A tryptophan sits on one helix of this site, with a methionine and a leucine nearby, glutamates along one edge and arginines at the margins. The target is a DUF2489 domain-containing protein from Bradyrhizobium, and its partner is a 93-residue minibinder.

Target sequence: MSWNESEIMEARHAIFGAAQDMLAGKLTYIEGARKIVAAWRASKLDERDADVLPFVGIDSETEALPFGEMRAHWQPAALDALRPEIDRMEVWARQLGELRCRNLVARFSSGQIKIEKF

Starting binder: QTLKERIIDMLWALGAAAAVNAGVEDFPSSKEELAVRIEEILKKFPELVSEKGKPISRAQRRELYRRAGEAARKGPKAFFAEVAAYLEEVRQQ

Structure prediction before any mutation:
Amino acid sequence: MSWNESEIMEARHAIFGAAQDMLAGKLTYIEGARKIVAAWRASKLDERDADVLPFVGIDSETEALPFGEMRAHWQPAALDALRPEIDRMEVWARQLGELRCRNLVARFSSGQIKIEKF
Amino acid sequence: QTLKERIIDMLWALGAAAAVNAGVEDFPSSKEELAVRIEEILKKFPELVSEKGKPISRAQRRELYRRAGEAARKGPKAFFAEVAAYLEEVRQQ
Repeated sequence: MSWNESEIMEARHAIFGAAQDMLAGKLTYIEGARKIVAAWRASKLDERDADVLPFVGIDSETEALPFGEMRAHWQPAALDALRPEIDRMEVWARQLGELRCRNLVARFSSGQIKIEKF
Repeated sequence: QTLKERIIDMLWALGAAAAVNAGVEDFPSSKEELAVRIEEILKKFPELVSEKGKPISRAQRRELYRRAGEAARKGPKAFFAEVAAYLEEVRQQ
């Protein structure tokens, strides 16, 4: 397997895993969107992939919300005040992303999107 | 990233995805092409996309995106008309 092919398969595995974790409730749709977007270019999926594009939108719309390391830059009281808005945005993100995740899992599971090593 | 840029990104993402899923072939083919048309609309509502004015809220943006995405399934004319129509509703509030 070439170096380029290895990167593609790793990126696709990351997208597949994020979709599975969102459906299983192990990953929020906001955090999942960020993971999918981070892996998308390397995955070589179509730039107009209808099951990926909505996550680009979710990531862009939620960009200012503190997750991961960004939380360390916020006072605890400010984080607590944001919780209701984060919860509303997560509900919205799930409404946009749940069917996309089911489609992605189906496409990966059927081999329509290649994920196995070469 | 400005409020206007976020709105354009989201309208592109949801509109293009909805158009692909619905088999709409005449939807703008790139974010840049869509942005030209959306910026023309937004010029009529400068206060809604300026942080200095009364910018459209997150809740209002979510509703904008929901309506626009549904309209994109009917084609680009319906999509742009719905964007303009909802922004007019927001301005009248």

All structures here are predicted, and each outcome comes from comparing modelled interfaces, with nothing measured.

At the start, the binder's first helix lays M10 against target G57 and W92, L14 against target P54 and L96, and A17 and V20 near target A50. Its third helix offers R58 and R62 to target E85, and R61 and Y65 to target E61. Each candidate is made from the incumbent, the best design so far, and replaces it only by ranking higher.

The first candidate carries A17L, and predicted affinity is much lower. The binder's alanine fits against target A50, L53 and P54, whereas the leucine version cannot be placed on the target reliably. A space that suits a methyl group probably has no room for a branched side chain.

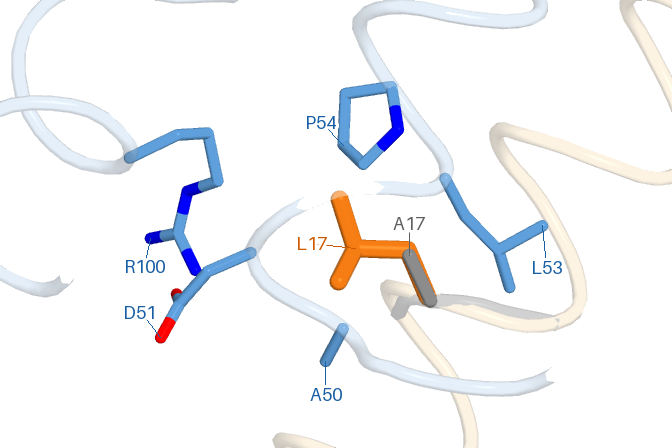
A17L, overlaid on the earlier pose near target A50, L53 and P54, with the old side chain gray, the new one orange and target residues blue. Dashes in these pictures mark polar contacts in a single prediction; the text follows the consensus of the predictions, so the two can differ.

Q1V, at the binder's N-terminus, raises predicted affinity. Glutamine's hydrogen bond to target S60 gives way to a valine contact with target E63. Meanwhile binder R6 gains a salt bridge to E63 and a hydrogen bond to the S60 backbone, so the benefit may be largely indirect. This candidate becomes the incumbent.

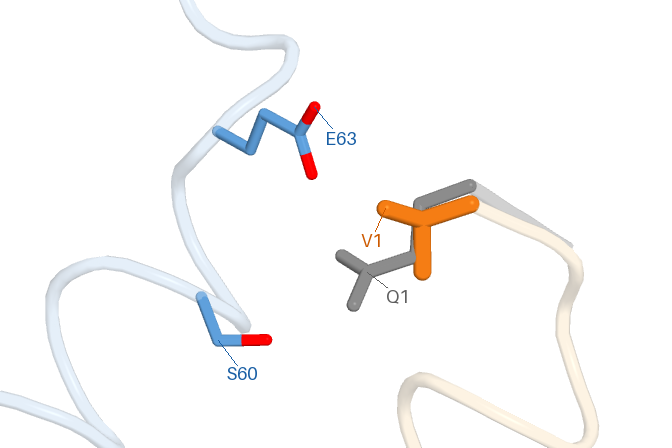
Q1V beside target S60 and E63.

With R6V, predicted affinity falls sharply. Valine still touches target E61 from the first helix, but it can form neither the salt bridge to target E63 nor the hydrogen bond to the backbone of target S60. Arginine's reach and charge appear to matter at this acidic edge, and R6 stays.

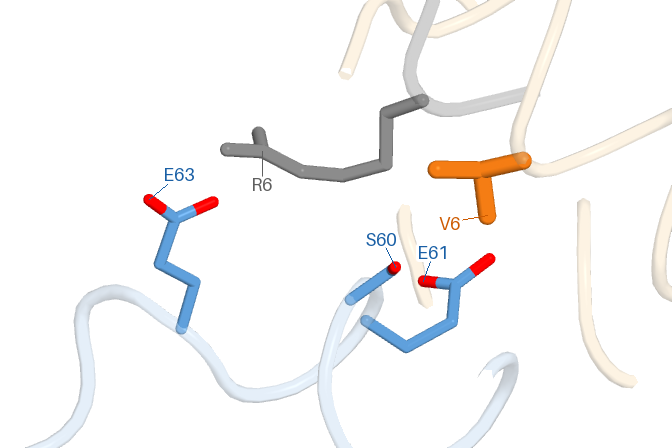
R6V with target S60, E61 and E63.

The next candidate pairs D9R with A16Y, and its predicted affinity is higher. Position 9 only grazes target S60, before and after. At position 16, an alanine that scarcely reaches target L53 becomes a ring lying against target R48 and L53, and binder A13 also settles onto L53. The added coverage is a plausible cause, though this comparison cannot separate the changes. Both are carried forward.

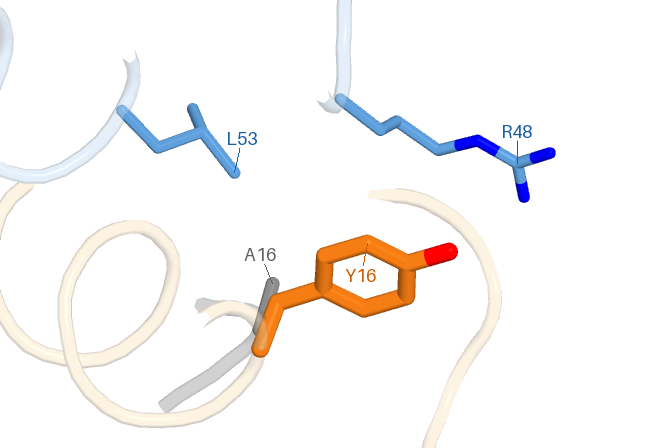
A16Y next to target R48 and L53.

G69A, in the third helix, leaves predicted affinity about the same. Neither residue keeps up a contact with the target, and alanine's greater preference for helices brings no evident benefit. The incumbent keeps its glycine.

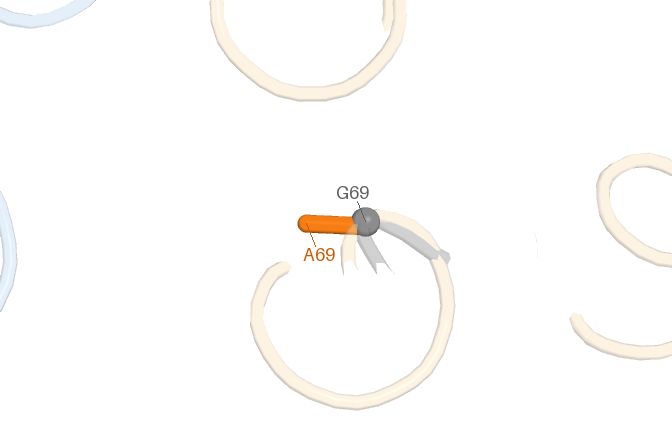
G69A, with no target residue close enough to draw.

Predicted affinity is far lower for L14Y. The binder's leucine rests on the nonpolar side chains of target P54 and L96, and with tyrosine no dependable complex emerges. A long, rigid ring ending in a hydroxyl is probably too large or too polar for this spot.

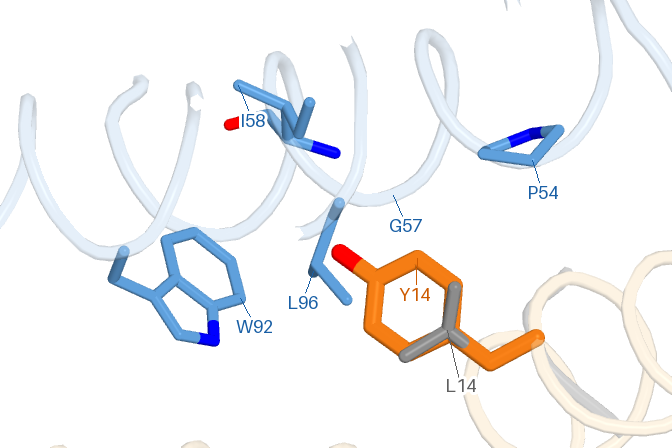
L14Y among target P54, G57, I58, W92 and L96.

Y65K lowers predicted affinity by a wide margin. The tyrosine, on the third helix, both leans on target E61 and hydrogen-bonds to it, while the lysine variant has no trustworthy binding arrangement. Lysine might seem a natural partner for glutamate, but opposite charge apparently cannot replace a ring that supplies surface and holds a hydroxyl in position.

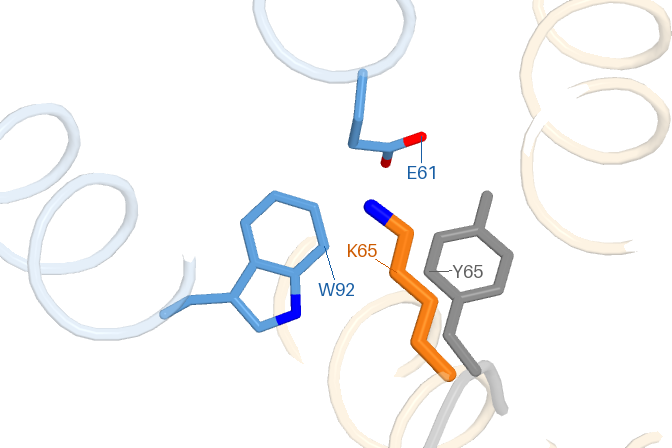
Y65K, overlaid on the earlier pose beside target E61 and W92.

The change N21D, on the first helix, gives higher predicted affinity. Asparagine's hydrogen bond to target R100 becomes a salt bridge. Aspartate is nearly the same shape, so it likely adds charge attraction while preserving the existing geometry. D21 joins the incumbent.

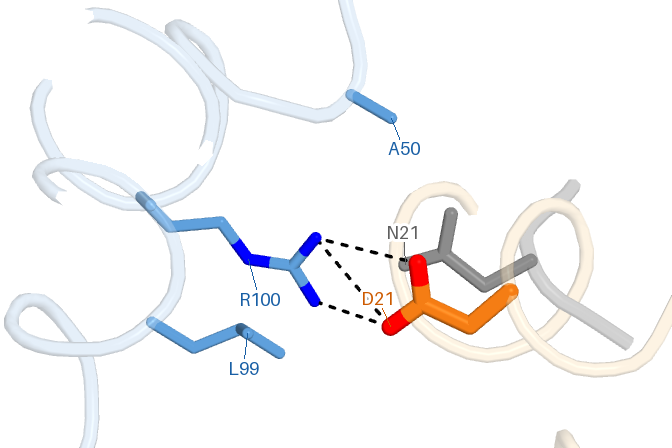
N21D near target A50, L99 and R100.

At the same position, D21M brings predicted affinity down. Methionine lies against target R100 but cannot pair with its charge. Taken with the asparagine result, this suggests that R100 is better served by a carboxylate than by a neutral partner, polar or greasy. The aspartate remains.

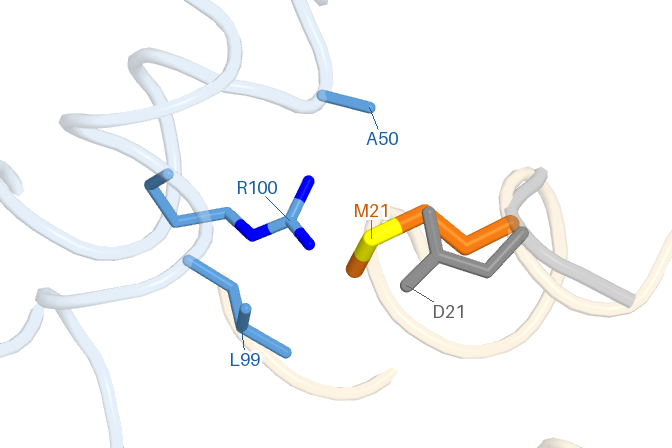
D21M near target A50, L99 and R100.

For Y16I, predicted affinity is lower. Isoleucine still meets target R48 and L53, but binder W12 loses touch with R48, and binder L14 comes away from target P54 and L96. The aromatic ring may help seat the whole first helix. A change can keep its own partners and still cost contacts elsewhere.

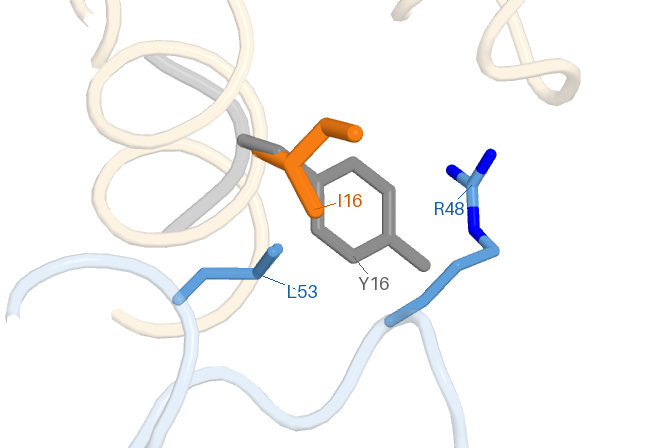
Y16I with target R48 and L53.

Combining V1K and L14V makes little difference to predicted affinity. In this incumbent V1 only brushes target E63, and lysine does no more. Valine at 14 loses target P54 and hardly reaches target L96, while binder R6 drops its hydrogen bond to the target backbone. The contacts do not explain why these losses cost so little. Neither change is kept.

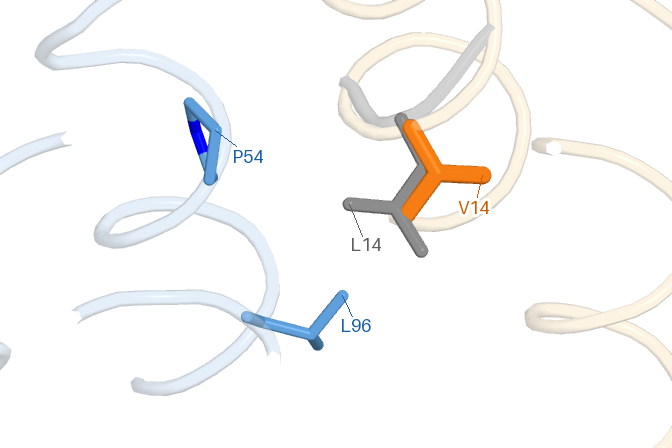
L14V beside target P54 and L96.

Predicted affinity holds roughly level with R62I. The binder's arginine forms a salt bridge to target E85 but also sits near the like charge of target R88. Isoleucine gives up both and retains the contacts with target M89 and W92, while binder R58 stops pressing against E85. Lost attraction and relieved repulsion may cancel, and the incumbent stands.

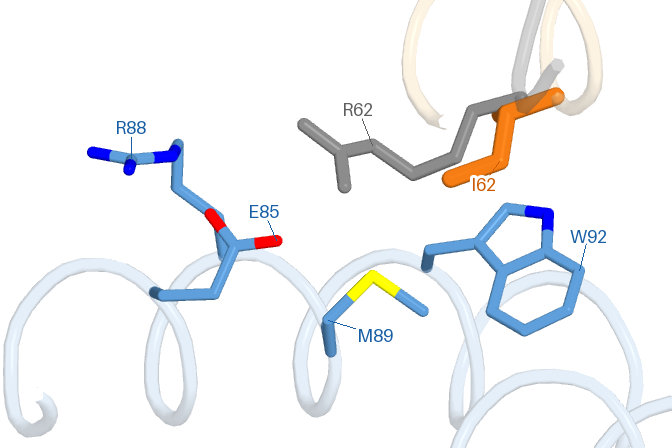
R62I among target E85, R88, M89 and W92.

One helical turn away, R58W yields essentially unchanged predicted affinity. Tryptophan trades the salt bridge with target E85 for contact across target R88, M89 and W92. Binder R62 also loses its E85 bridge and M89 contact, along with its closeness to R88. New nonpolar surface seems to offset the lost pairing without surpassing it, so R58 stays.

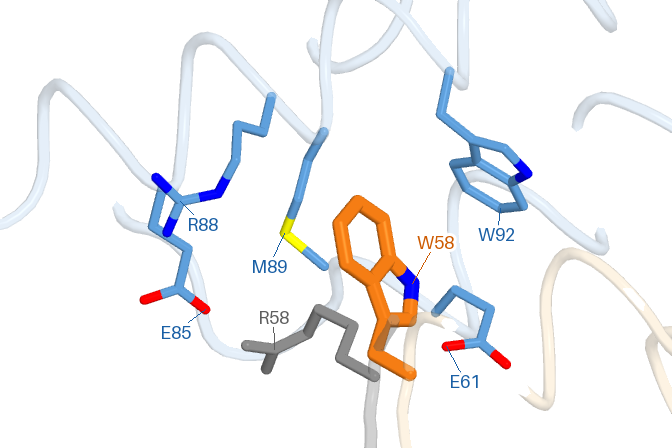
R58W with target E85, R88, M89 and W92.

A candidate with R9A and L14V roughly matches the incumbent in predicted affinity and is set aside. Alanine gives up a marginal contact with target S60, and valine again withdraws from target P54 and only skims target L96. The arginine at 9 seems to contribute little, and position 14 appears to accept shrinking far more readily than enlargement to tyrosine.

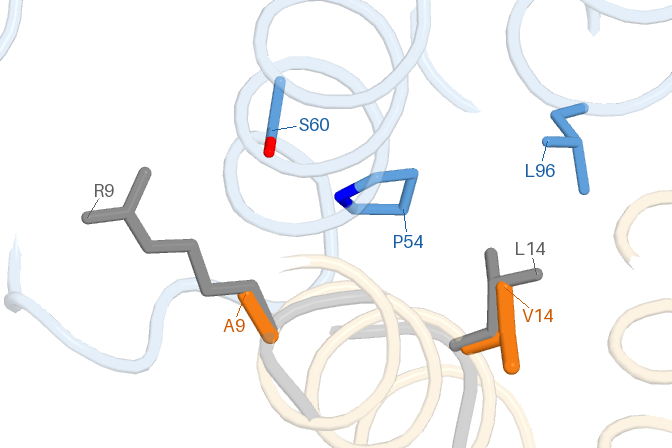
L14V and R9A with target P54, S60 and L96.

When R61F accompanies R62I, predicted affinity is lower. Phenylalanine abandons the salt bridge to target E61 and finds no lasting contact, while I62 stays on target M89 and W92. Binder R6 switches its salt bridge from target E63 to E61 and lets go of the target S60 backbone. Since R62I alone is about neutral, the loss points to R61F, at least in this pairing.

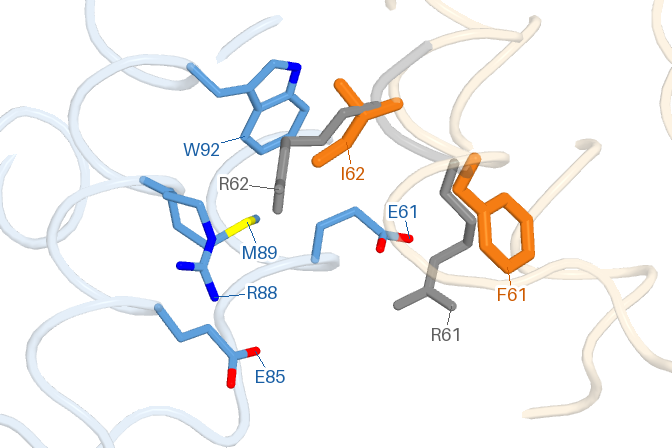
R62I and R61F near target E61, E85, M89 and W92.

W12Q, R58F and Y65K together send predicted affinity far lower. In the incumbent, W12 covers target R48 and L53, R58 pairs with target E85, and Y65 bonds to target E61. The variant has no reliable placement from which to read new contacts. Y65K is very damaging alone and could be enough, so little can be concluded about the other two changes.

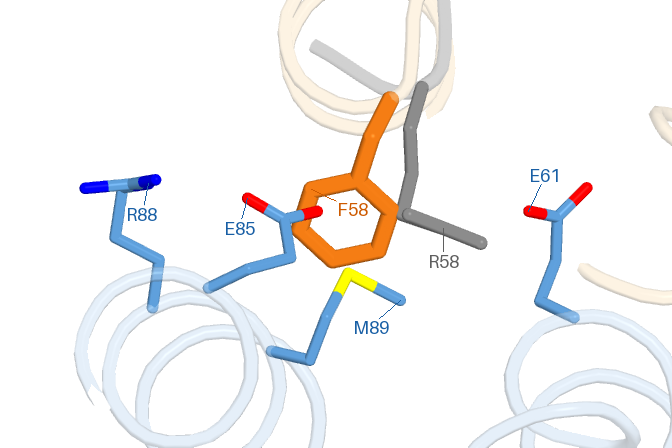
R58F, overlaid on the earlier pose near target E61, E85, R88 and M89.

V20M with R62I produces no clear shift in predicted affinity. Methionine, though longer, makes less contact with target A50 than valine does. Isoleucine here keeps only target W92, and binder R58 again eases away from target E85. Both changed positions seem to allow some variation, and the incumbent is retained.

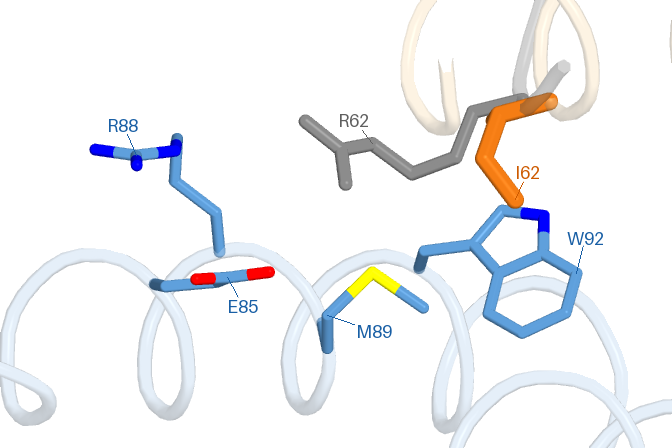
R62I beside target E85, R88, M89 and W92.

The candidate bearing M10F, Y16L and R61N has much lower predicted affinity. F10 still meets target G57, E61 and W92, and L16 still meets target R48 and L53. N61 loses the salt bridge to target E61, and binder R6 again turns toward that glutamate, leaving target S60 and E63. This echoes the earlier replacement of R61, but crowding at 10 or the missing ring at 16 could also contribute.

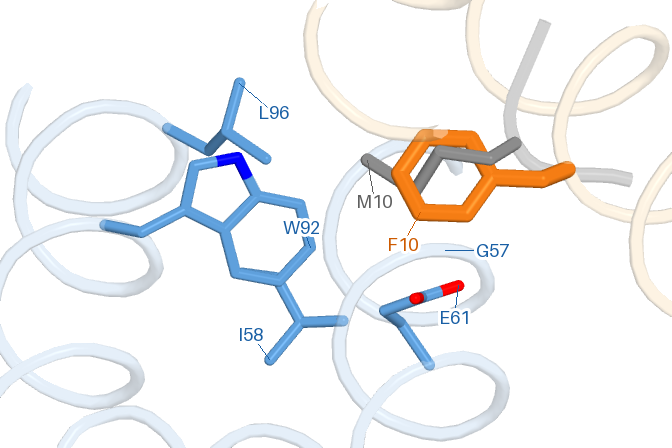
M10F among target G57, I58, E61, W92 and L96.

With A13G, Y16W and S29D, predicted affinity is higher. Tryptophan keeps target R48 and L53, extends to target A50 and hydrogen-bonds to the R48 backbone. In a binder loop, D29 preserves serine's backbone hydrogen bond to R48 and adds a salt bridge. Glycine at 13 only skims target L53 and P54. Elsewhere, binder V1 gains a backbone hydrogen bond to target E63, and binder L14 loses P54. Fuller engagement of R48 is a reasonable explanation, although no single change can take the credit. All three are kept.

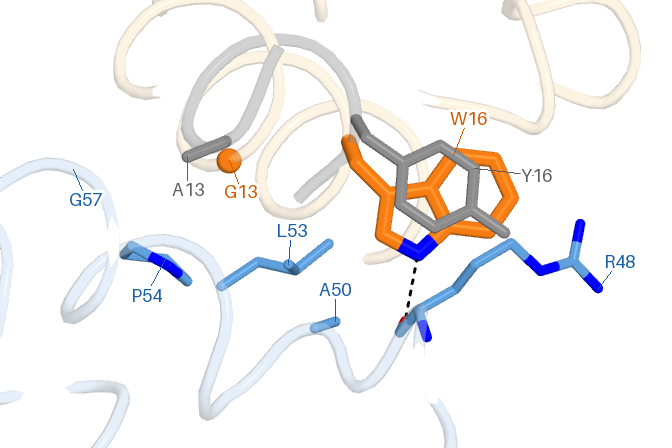
Y16W and A13G with target R48, A50, L53 and P54.

That candidate is the best of the series, with a confidently modelled interface and predicted affinity far higher than the starting binder's. It differs from the start by Q1V, D9R, A13G, A16W, N21D and S29D.

Final binder: VTLKERIIRMLWGLGWAAAVDAGVEDFPDSKEELAVRIEEILKKFPELVSEKGKPISRAQRRELYRRAGEAARKGPKAFFAEVAAYLEEVRQQ

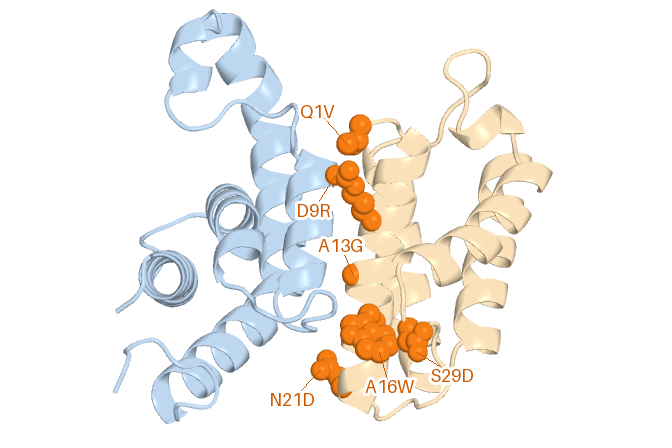
The whole final complex, with the target pale blue, the binder pale orange and the side chains that differ from the start as orange spheres.

Against this target, the predictions favor a closely fitted nonpolar strip bordered by matched charges. On the binder's first helix, the strip places methionine at 10 against target G57 and W92, a modest aliphatic residue at 14 by target L96, and a small residue at 17 against target A50 and P54. Aromatic rings at 12 and 16 cover target R48 and L53, with tryptophan at both in the best design.

Around that strip, the models prefer arginine at binder position 6 for target E63, and arginine at 61 with tyrosine at 65 for target E61. Valine at 1 outranks glutamine, perhaps through its effect on R6. The target's basic margins suit aspartate, at binder position 21 for R100 and, on the evidence of a combined change, at 29 for R48.

Binder positions 9, 20, 58, 62 and 69 each accept an alternative with little predicted effect. What the predictions disfavor is added bulk at 14 or 17, isoleucine in place of the ring at 16, a neutral residue at 21, the loss of arginine at 6 or 61, and exchanging the tyrosine at 65 for a flexible positive charge.